# Designing a minibinder against serine/threonine-protein kinase 19

A binder at this site must cover a patch of small aliphatic side chains while accommodating the charged residues around it. Burying nonpolar surface is favorable, but taking water from a charged group is costly unless a partner replaces it. The target is serine/threonine-protein kinase 19 from Selaginella moellendorffii, possibly a single domain of it.

Target sequence: MVAIQLMLAQFPKLEQWNLRPFVLRTQLYSSVKDRTTVDKELEALKQQQVVRMFKLNSGRDDFAVMLLEDYVSQIDAAKQRMESKHSSDTTIVFDWFQNYVLGSSPDLSISNSHLVSLLSRGGKTTDKQISVLINAGFLVRQMSDSEDYWFSIPGIGWAMKNLTQGRKEVTQLLRKRQSKEALLSVLEKRKLRSSSLGMRFHLRDLLGSSVLVSVETTSGALIRLAKR

Starting minibinder, 87 residues: SSSAEAEAKLQRDSRIFRNAVADNARLYKEWKLWKDPEVRSSNKELQEAISKVDLDRVTPAELEHLVPLAVKNLSASQGAIDAQLAQ

The predicted pose of the binder on its target:
């Protein structure tokens, strides 16, 4: 929990995307080397309704972690935005999602039948109500024959683009150097061209995924591309 | 047992906290963050609170008190850095 709170405090301010702070599971691995311990603590926090986890469709096993209070804040913002254009009959589904779905389903995904069952506690639930949640960015249909959904975050597509591009930019910066290494103090001053998530975000991610390694020196931490 | 697990968790959390404070101190110096009143004030509050504890032997209650102060200082620091980058 300490690492999550501190990393969220360092999340870059993203003016145009209205995306609340999140961390990657790999960033937590950079602070806690025992991945099993991180995974157990995340599962406990998820079951306790302190955090939510989201699977990122990045082509890797990437998971985002957000405080539940931040996720709820995004739901409230989406409801308020839609209320300026639509009746309360259209926007009430956000209240049902928050009150009946989130508490009962802490997992990464939910079946259509389970989702409809939970939403129906608030009122009549049809494909229209589910479409409101999808269009707002809180659900994504799975790419299978199943009628399941992934829970999602509004604006996460932009974050995934920045994640992919930033990872490439950071590794290329180091690959171009003769020794394939640089001091952390030097890297932290670099502004990334392709990612608004920033150098610190990507360094924690790449260190936690073992793409980069850190070696302590008398001049400070030396960041190096992992051999192999 | 549960006592050994609680001690291991505390040592891990204390290490994470110390690393975060060291990072913030580096940013404070490199970005001259003392020029921002909010950063200077929150940094002073944090450093005063840290001076009253032994971080190598911090208790869970002490850490629970320290973490919100560190979050406040880090958030202010990030805001000041973002403002400098916008210039």
């Amino acid at each position: 929990m300490v690492a999550i709170q501190l990393m969220l405090a360092q999340f870059p301010k993203l003016e145009q995307w209205n995306l609340r702070p999140f961390v990657l599971r790999t960033q937590l691995y950079s602070s806690v080397k025992d991945r099993t311990t991180v995974d157990k603590e995340l599962e406990a926090l998820k079951q306790q309704q302190v955090v939510r986890m989201f699977k990122l469709n990045s082509g890797r096993d990437d998971f985002a972690v957000m405080l539940l209070e931040d996720y709820v804040s995004q739901i409230d913002a989406a409801k308020q935005r839609m209320e300026s254009k639509h009746s309360s009959d259209t926007t009430i589904v956000f209240d049902w999602f928050q009150n009946y779905v989130l508490g009962s389903s802490p997992d990464l995904s939910i079946s259509n039948s389970h989702l409809v069952s939970l939403l129906s506690r608030g009122g009549k639930t049809t494909d229209k109500q589910i479409s409101v949640l999808i269009n707002a960015g809180f659900l994504v249909r799975q790419m299978s024959d199943s009628e399941d959904y992934w829970f999602s975050i509004p604006g996460i597509g932009w974050a995934m683009k920045n994640l992919t591009q930033g990872r490439k930019e950071v590794t290329q910066l180091l690959r171009k150097r003769q020794s394939k290494e640089a001091l952390l103090s030097v890297l932290e001053k670099r502004k990334l061209r392709s990612s608004s998530l920033g150098m610190r975000f990507h360094l924690r991610d790449l260190l936690g995924s073992s793409v980069l390694v850190s070696v302590e020196t008398t001049s400070g931490a030396l960041i190096r591309l992992a051999k192999r | 047992s549960s006592s050994a697990e609680a001690e291991a968790k505390l040592q891990r959390d204390s290490r994470i906290f110390r690393n975060a404070v060291a990072d913030n101190a580096r940013l404070y110096k490199e970005w001259k963050l003392w020029k921002d009143p909010e950063v200077r004030s929150s940094n002073k509050e944090l450093q005063e609170a840290i001076s009253k504890v032994d971080l190598d032997r911090v208790t869970p209650a002490e850490l629970e008190h320290l973490v919100p102060l560190a979050v406040k200082n880090l958030s202010a620091s990030q805001g000041a850095i973002d403002a400098q980058l916008a210039q």

Every structure and outcome here is computed, and none is measured. Target residues are always labelled as such; all others belong to the binder.

Initially, helix 1 sets Asp13, Ile16 and Ala20 against the patch formed by target Val2, Ala3, Leu6 and Val32, while helix 3 contributes Val67, Val71 and Leu74. Each round modifies the current lead, the best design so far, and is judged against it.

Round 1. The variant with p.Ile16Leu, p.Val71Ile and p.Leu85Met is predicted to lose affinity. Ile16 rests against target Val2, Ala3 and Val32, and Val71 against target Gln5 and Ala9, while Leu85 only grazes target Lys191. Hydrophobic character is conserved, so side-chain shape may matter, but the variant cannot be placed reliably enough to read its contacts.

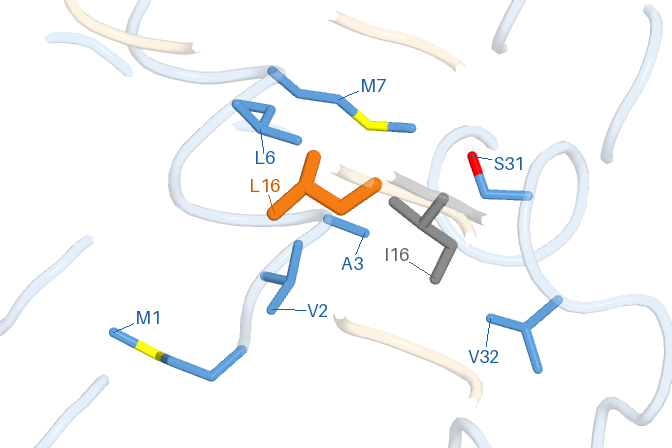
Substitution p.Ile16Leu overlaid on the earlier pose, with the old side chain gray, the new one orange, and target residues including Val2, Ala3 and Val32 blue. In every panel, a dashed line is a polar contact in that particular model; the text goes by what most predictions agree on, which may be fewer bonds.

Round 2. Consider p.Ser75Lys, p.Gly79Ala and p.Leu85Gln. Together they hurt predicted binding. The original residues only brush target Ala9, Lys13 and Lys191, respectively. With no dependable model of the new complex, such marginal contacts do not explain the loss.

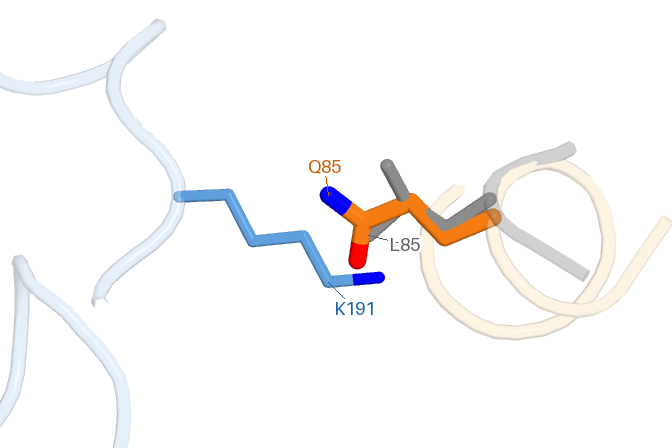
Substitution p.Leu85Gln overlaid on the earlier pose beside target Lys191.

Round 3. Following p.Ala20Phe and p.Val67Pro, the target is expected to be bound less well. Ala20 lies against target Leu6, and Val67 against target Val2 and Gln5. The new arrangement is uncertain, but phenylalanine may crowd the interface, and proline, lacking a backbone amide hydrogen, may distort helix 3.

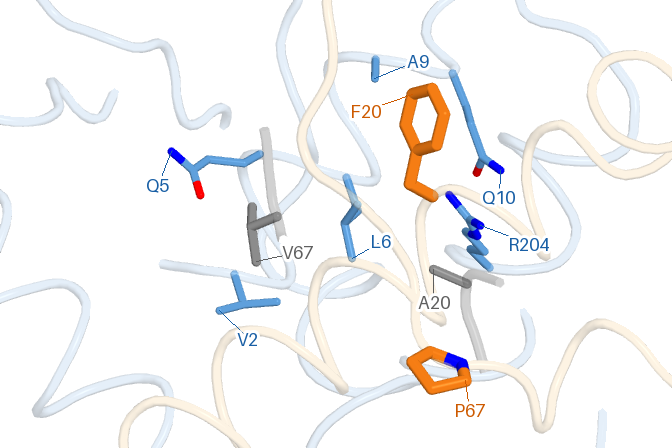
Substitutions p.Ala20Phe and p.Val67Pro overlaid near target Val2, Gln5 and Leu6.

Round 4. The pair p.Pro68Ala and p.Asp82Glu seems to hurt modelled binding. Pro68 has no consistent partner, Asp82 scarcely reaches target Lys13, and the variant's placement is unresolved. The contacts offer no explanation.

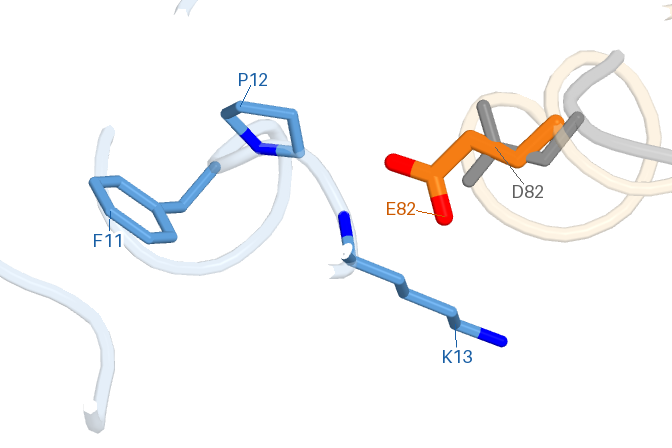
Substitution p.Asp82Glu overlaid near target Phe11, Pro12 and Lys13.

Round 5. The variant with p.Arg12Lys and p.Phe17Val is predicted to lose affinity. Arg12 lies along target Val32 and Thr37 and forms a salt bridge with target Glu41; Phe17 skims target Val2 and Leu6. No reliable complex emerges. Lysine keeps the charge with less reach, and valine is a poor helix former, so either could contribute.

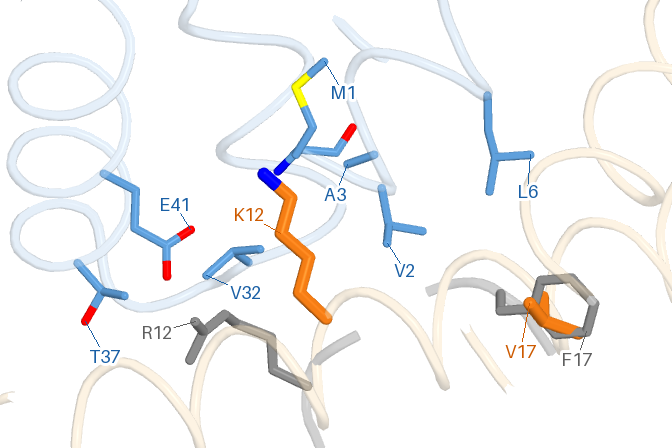
Substitutions p.Arg12Lys and p.Phe17Val overlaid near target Val2, Leu6, Val32 and Glu41.

Round 6. Consider p.Arg12Lys, p.Glu30Leu and p.Leu85Gly. They weaken predicted binding and leave the geometry uncertain. Removing Glu30 should relieve repulsion from nearby target Glu188, but altering the Arg12 salt bridge or putting flexible glycine in helix 3 may outweigh that relief.

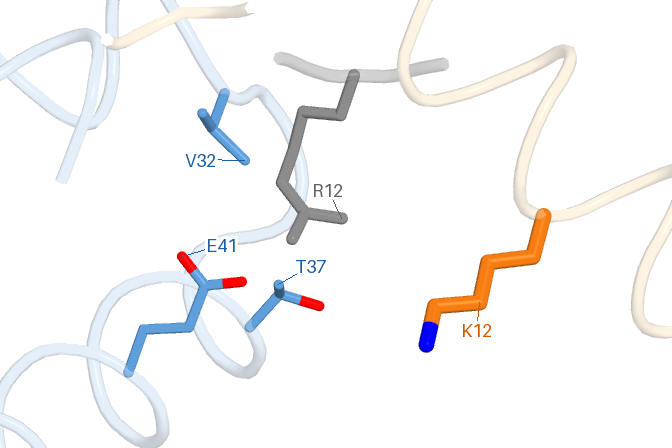
Substitution p.Arg12Lys overlaid near target Val32, Thr37 and Glu41.

Round 7. Following p.Ser75Asp and p.Asp82Glu, the target is expected to be bound less well, so the starting design remains the current lead. Both original residues make only glancing contacts, and the new ones cannot be assigned. A carboxylate at position 75 may be poorly suited to nonpolar target Ala9.

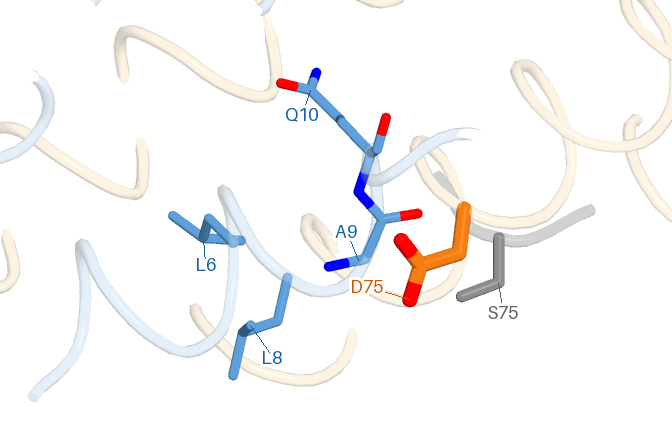
Substitution p.Ser75Asp overlaid near target Ala9 and Gln10.

Round 8. The pair p.Arg12Gln and p.Gly79Ala seems to help modelled binding greatly, and both enter the current lead. Gln12 keeps contact with target Val32 but gives up target Thr37 and Glu41, and Lys9 takes over the salt bridge. Ala20 loses contact with target Leu6. A neutral residue at position 12 may let Lys9 pair more favorably, while Ala79, with no steady target partner, may stabilize its helix. Their contributions cannot be separated.

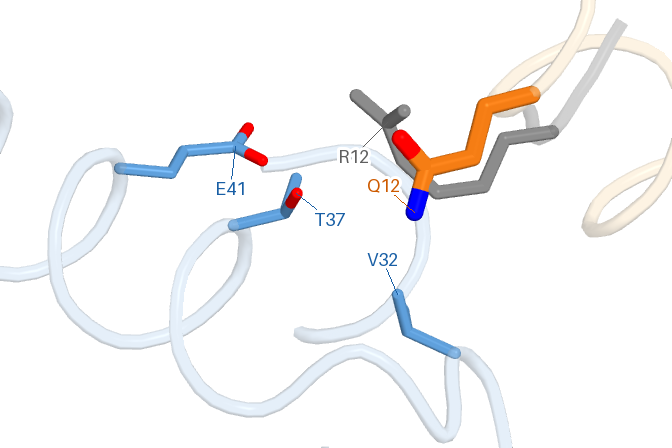
Substitution p.Arg12Gln with target Val32, Thr37 and Glu41.

Round 9. The variant with p.Asn24His and p.Glu30Gln is predicted to lose much of its affinity. Asn24 has no lasting target contact, and neutralizing Glu30 should ease repulsion from target Glu188. The variant has no trustworthy placement, and the old contacts leave the loss unexplained.

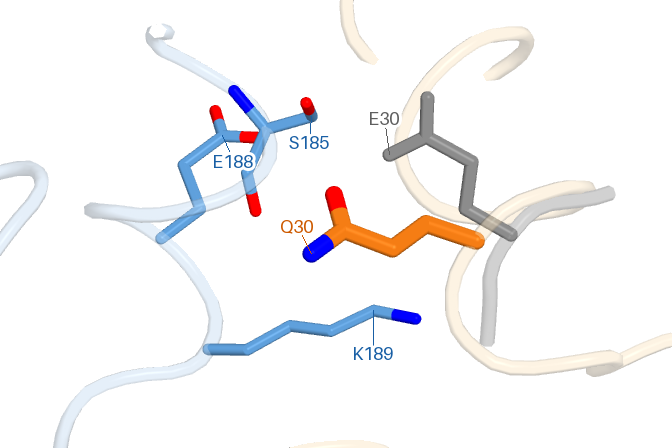
Substitution p.Glu30Gln overlaid near target Ser185, Glu188 and Lys189.

Round 10. Consider p.Phe17Arg and p.Leu63Glu. They severely hurt predicted binding, and no clear complex results. Phe17 merely brushes target Leu6, and Leu63 has no regular target contact. Both substitutions replace hydrophobic side chains with charged ones, possibly disturbing the binder's own packing.

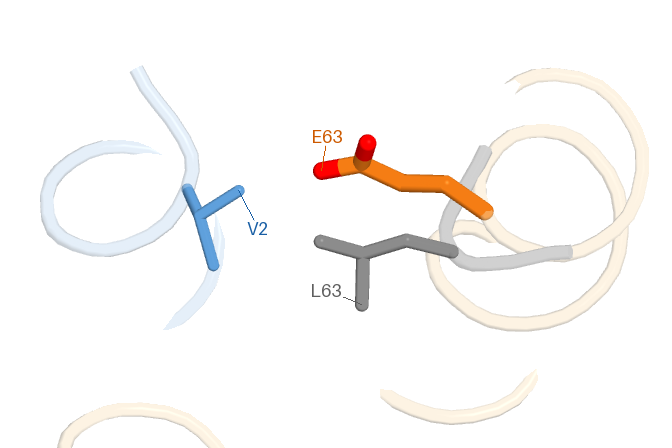
Substitution p.Leu63Glu overlaid near target Val2.

Round 11. Following p.Gln12Arg, p.Trp31Phe and p.Asp82Glu, the target is expected to be bound far less well. In the current lead, Gln12 meets target Val32, Trp31 leans on target Lys189, and Asp82 hydrogen-bonds to the backbone of target Lys13. The new contacts are unknown. Restoring arginine may undo the earlier gain, and glutamate, now present at position 82 in three losing variants, may be too long.

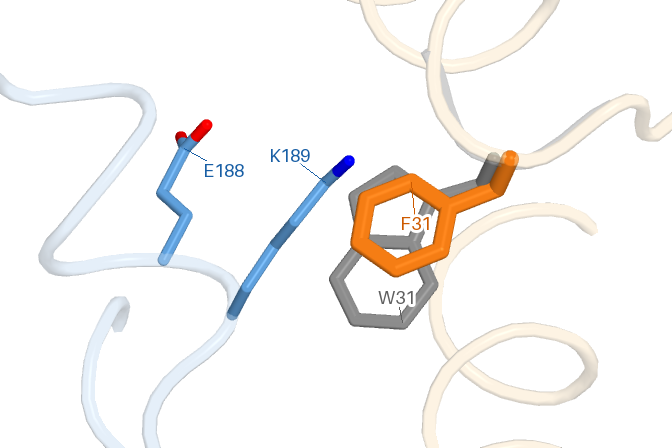
Substitution p.Trp31Phe overlaid near target Glu188 and Lys189.

Round 12. The combination of p.Asp13Phe, p.Gln78Asp and p.Ala86Trp seems to leave modelled binding about the same and is not retained. Phe13 keeps contact with target Val2, Asp78 replaces a hydrogen bond to target Arg200 with a salt bridge, and Trp86 settles against target Lys191. Ile81 and Asp82 also engage target Arg200. Added contacts need not improve a design, perhaps because desolvating charges offsets their benefit.

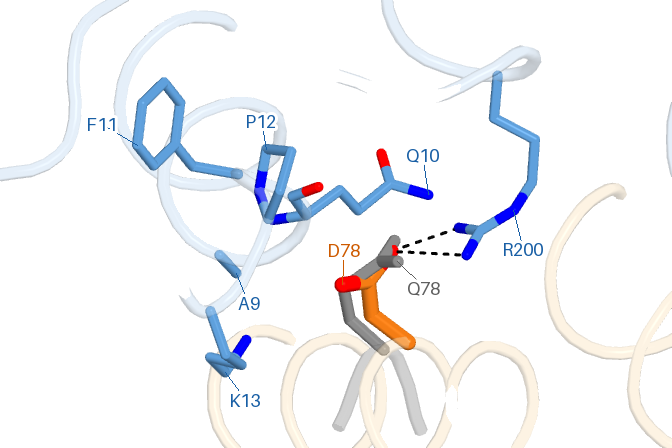
Substitution p.Gln78Asp with target Gln10 and Arg200.

Round 13. The variant with p.Arg26Val and p.Leu85Lys is predicted to suffer a large loss of affinity. Valine cannot reproduce the salt bridge from Arg26 to target Glu188, and Lys85 would bring positive charge near target Lys189 and Lys191. Either could matter, although the variant's orientation is undetermined.

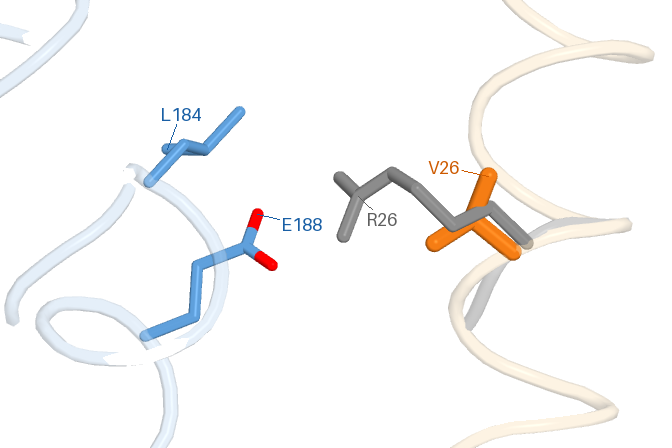
Substitution p.Arg26Val overlaid near target Leu184 and Glu188.

Round 14. Consider p.Leu74Asn, p.Ile81Leu and p.Asp82Thr. They sharply weaken predicted binding and yield no convincing complex. Leu74 covers target Leu6 and Gln10, a role that polar asparagine probably fills poorly. Threonine may also forfeit the hydrogen bond to target Lys13, whereas Ile81 has only a light contact with target Arg200 to lose.

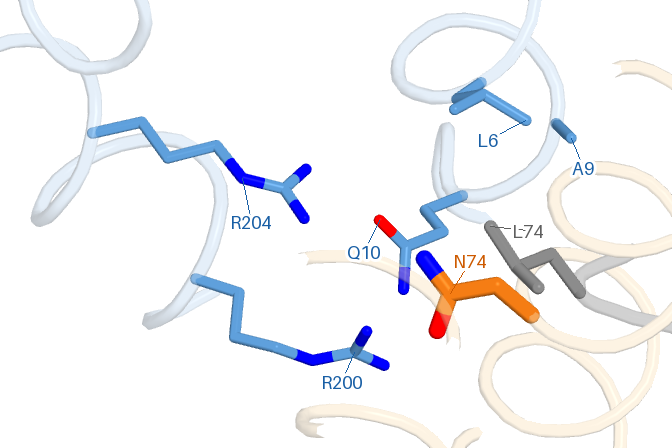
Substitution p.Leu74Asn overlaid near target Leu6, Ala9 and Gln10.

Round 15. Following p.Arg26Lys, p.Leu27Ile and p.Ala70Asp, the target is expected to be bound about as well as by the current lead, which stays. Lys26 loses the salt bridge to target Glu188, Ile27 remains peripheral, and Asp70 rests on target Leu6. New hydrogen bonds, Gln12 to target Glu41 and Glu30 to target Lys189, may compensate. The salt bridge thus appears dispensable here, so its loss alone may not explain round 13.

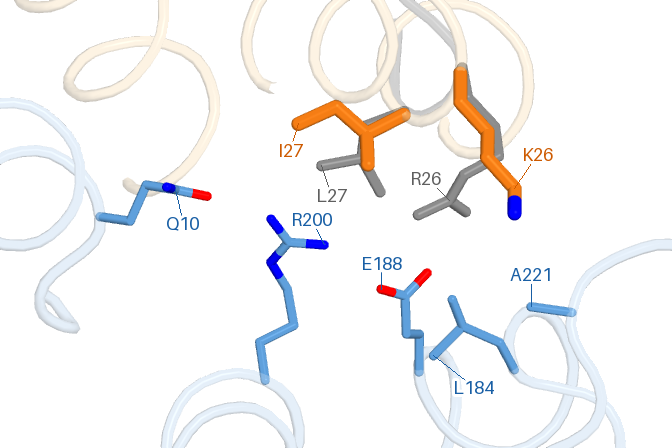
Substitutions p.Arg26Lys and p.Leu27Ile with target Leu184, Glu188 and Arg200.

Round 16. The pair p.Ser75Leu and p.Gln78Met seems to help modelled binding, and both join the current lead. Leu75 stays against target Ala9, though a backbone hydrogen bond there disappears. Met78 retains contact with target Gln10 but loses the hydrogen bond to target Arg200. Elsewhere, Arg26, Trp31 and Leu74 gain packing against target Leu184, Glu188 and Ala9, respectively. Better nonpolar burial plausibly outweighs the lost bonds.

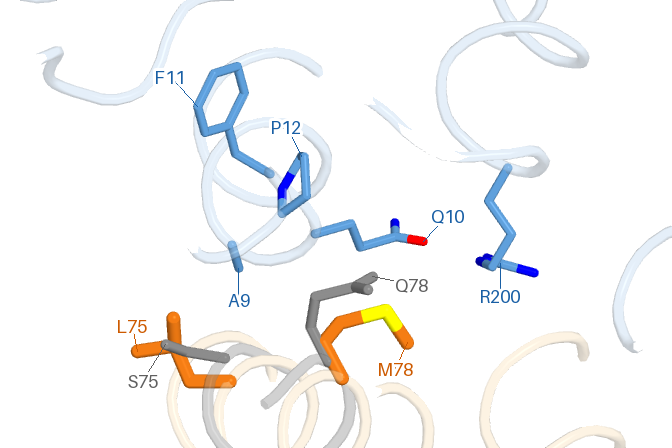
Substitutions p.Gln78Met and p.Ser75Leu with target Ala9, Gln10 and Arg200.

Round 17. The variant with p.Glu30Gln, p.Trp31Phe and p.Met78Gln is predicted to gain affinity and becomes the current lead. Gln30 removes the like charge near target Glu188, hydrogen-bonds to the backbone of target Ser185 and touches target Lys189. Phe31 preserves the packing against target Glu188 and Lys189. Restored Gln78 spans target Gln10, Phe11 and Pro12 and again bonds to target Arg200, while Asp82 regains the backbone of target Lys13. Gln30 and Phe31 appear in the losing variants of rounds 9 and 11, which suggests that their companions or the background account for those losses.

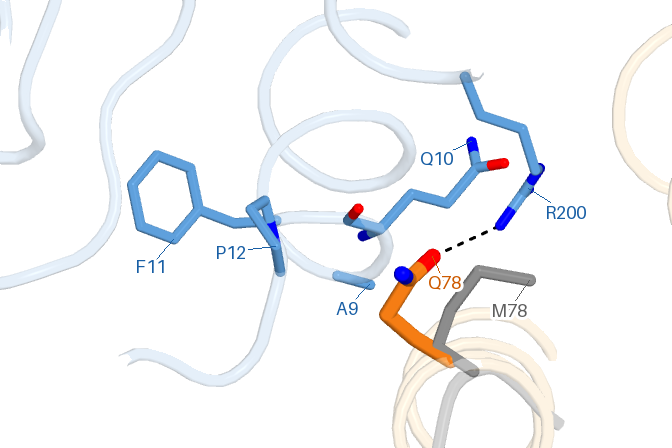
Substitution p.Met78Gln with target Gln10, Phe11, Pro12 and Arg200.

The round 17 design is the best overall, with a confidently modelled interface and far better predicted binding than the start. It carries p.Arg12Gln, p.Glu30Gln, p.Trp31Phe, p.Ser75Leu and p.Gly79Ala.

Final sequence: SSSAEAEAKLQQDSRIFRNAVADNARLYKQFKLWKDPEVRSSNKELQEAISKVDLDRVTPAELEHLVPLAVKNLLASQAAIDAQLAQ

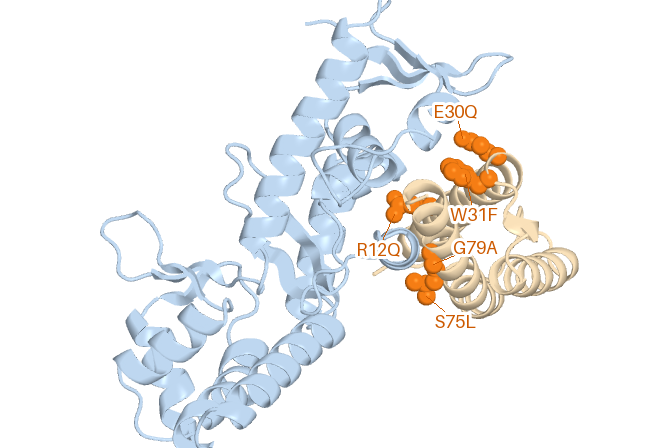
The final complex, with the target pale blue, the binder pale orange, and side chains that differ from the start as orange spheres.

The predictions favor a binder with an aliphatic center: Ile16, Val67, Val71, Leu74 and Leu75 covering target Val2, Ala3, Leu6, Ala9 and Val32. Around it they favor neutral, polar glutamines, at position 12 beside target Val32, at 30 beside target Ser185 and at 78 beside target Arg200. An aromatic ring at 31 lies against target Glu188 and Lys189, and Asp82 reaches the backbone of target Lys13. Lys9 and Arg26 pair with target Glu41 and Glu188, although the latter bridge appears replaceable.

The predictions disfavor variants with positive charge at 12, charge at 17, 63 or 75, bulk at 20, proline at 67, a polar residue at 74 or glutamate at 82. Each preference remains an inference, because every substitution is tested in combination with others.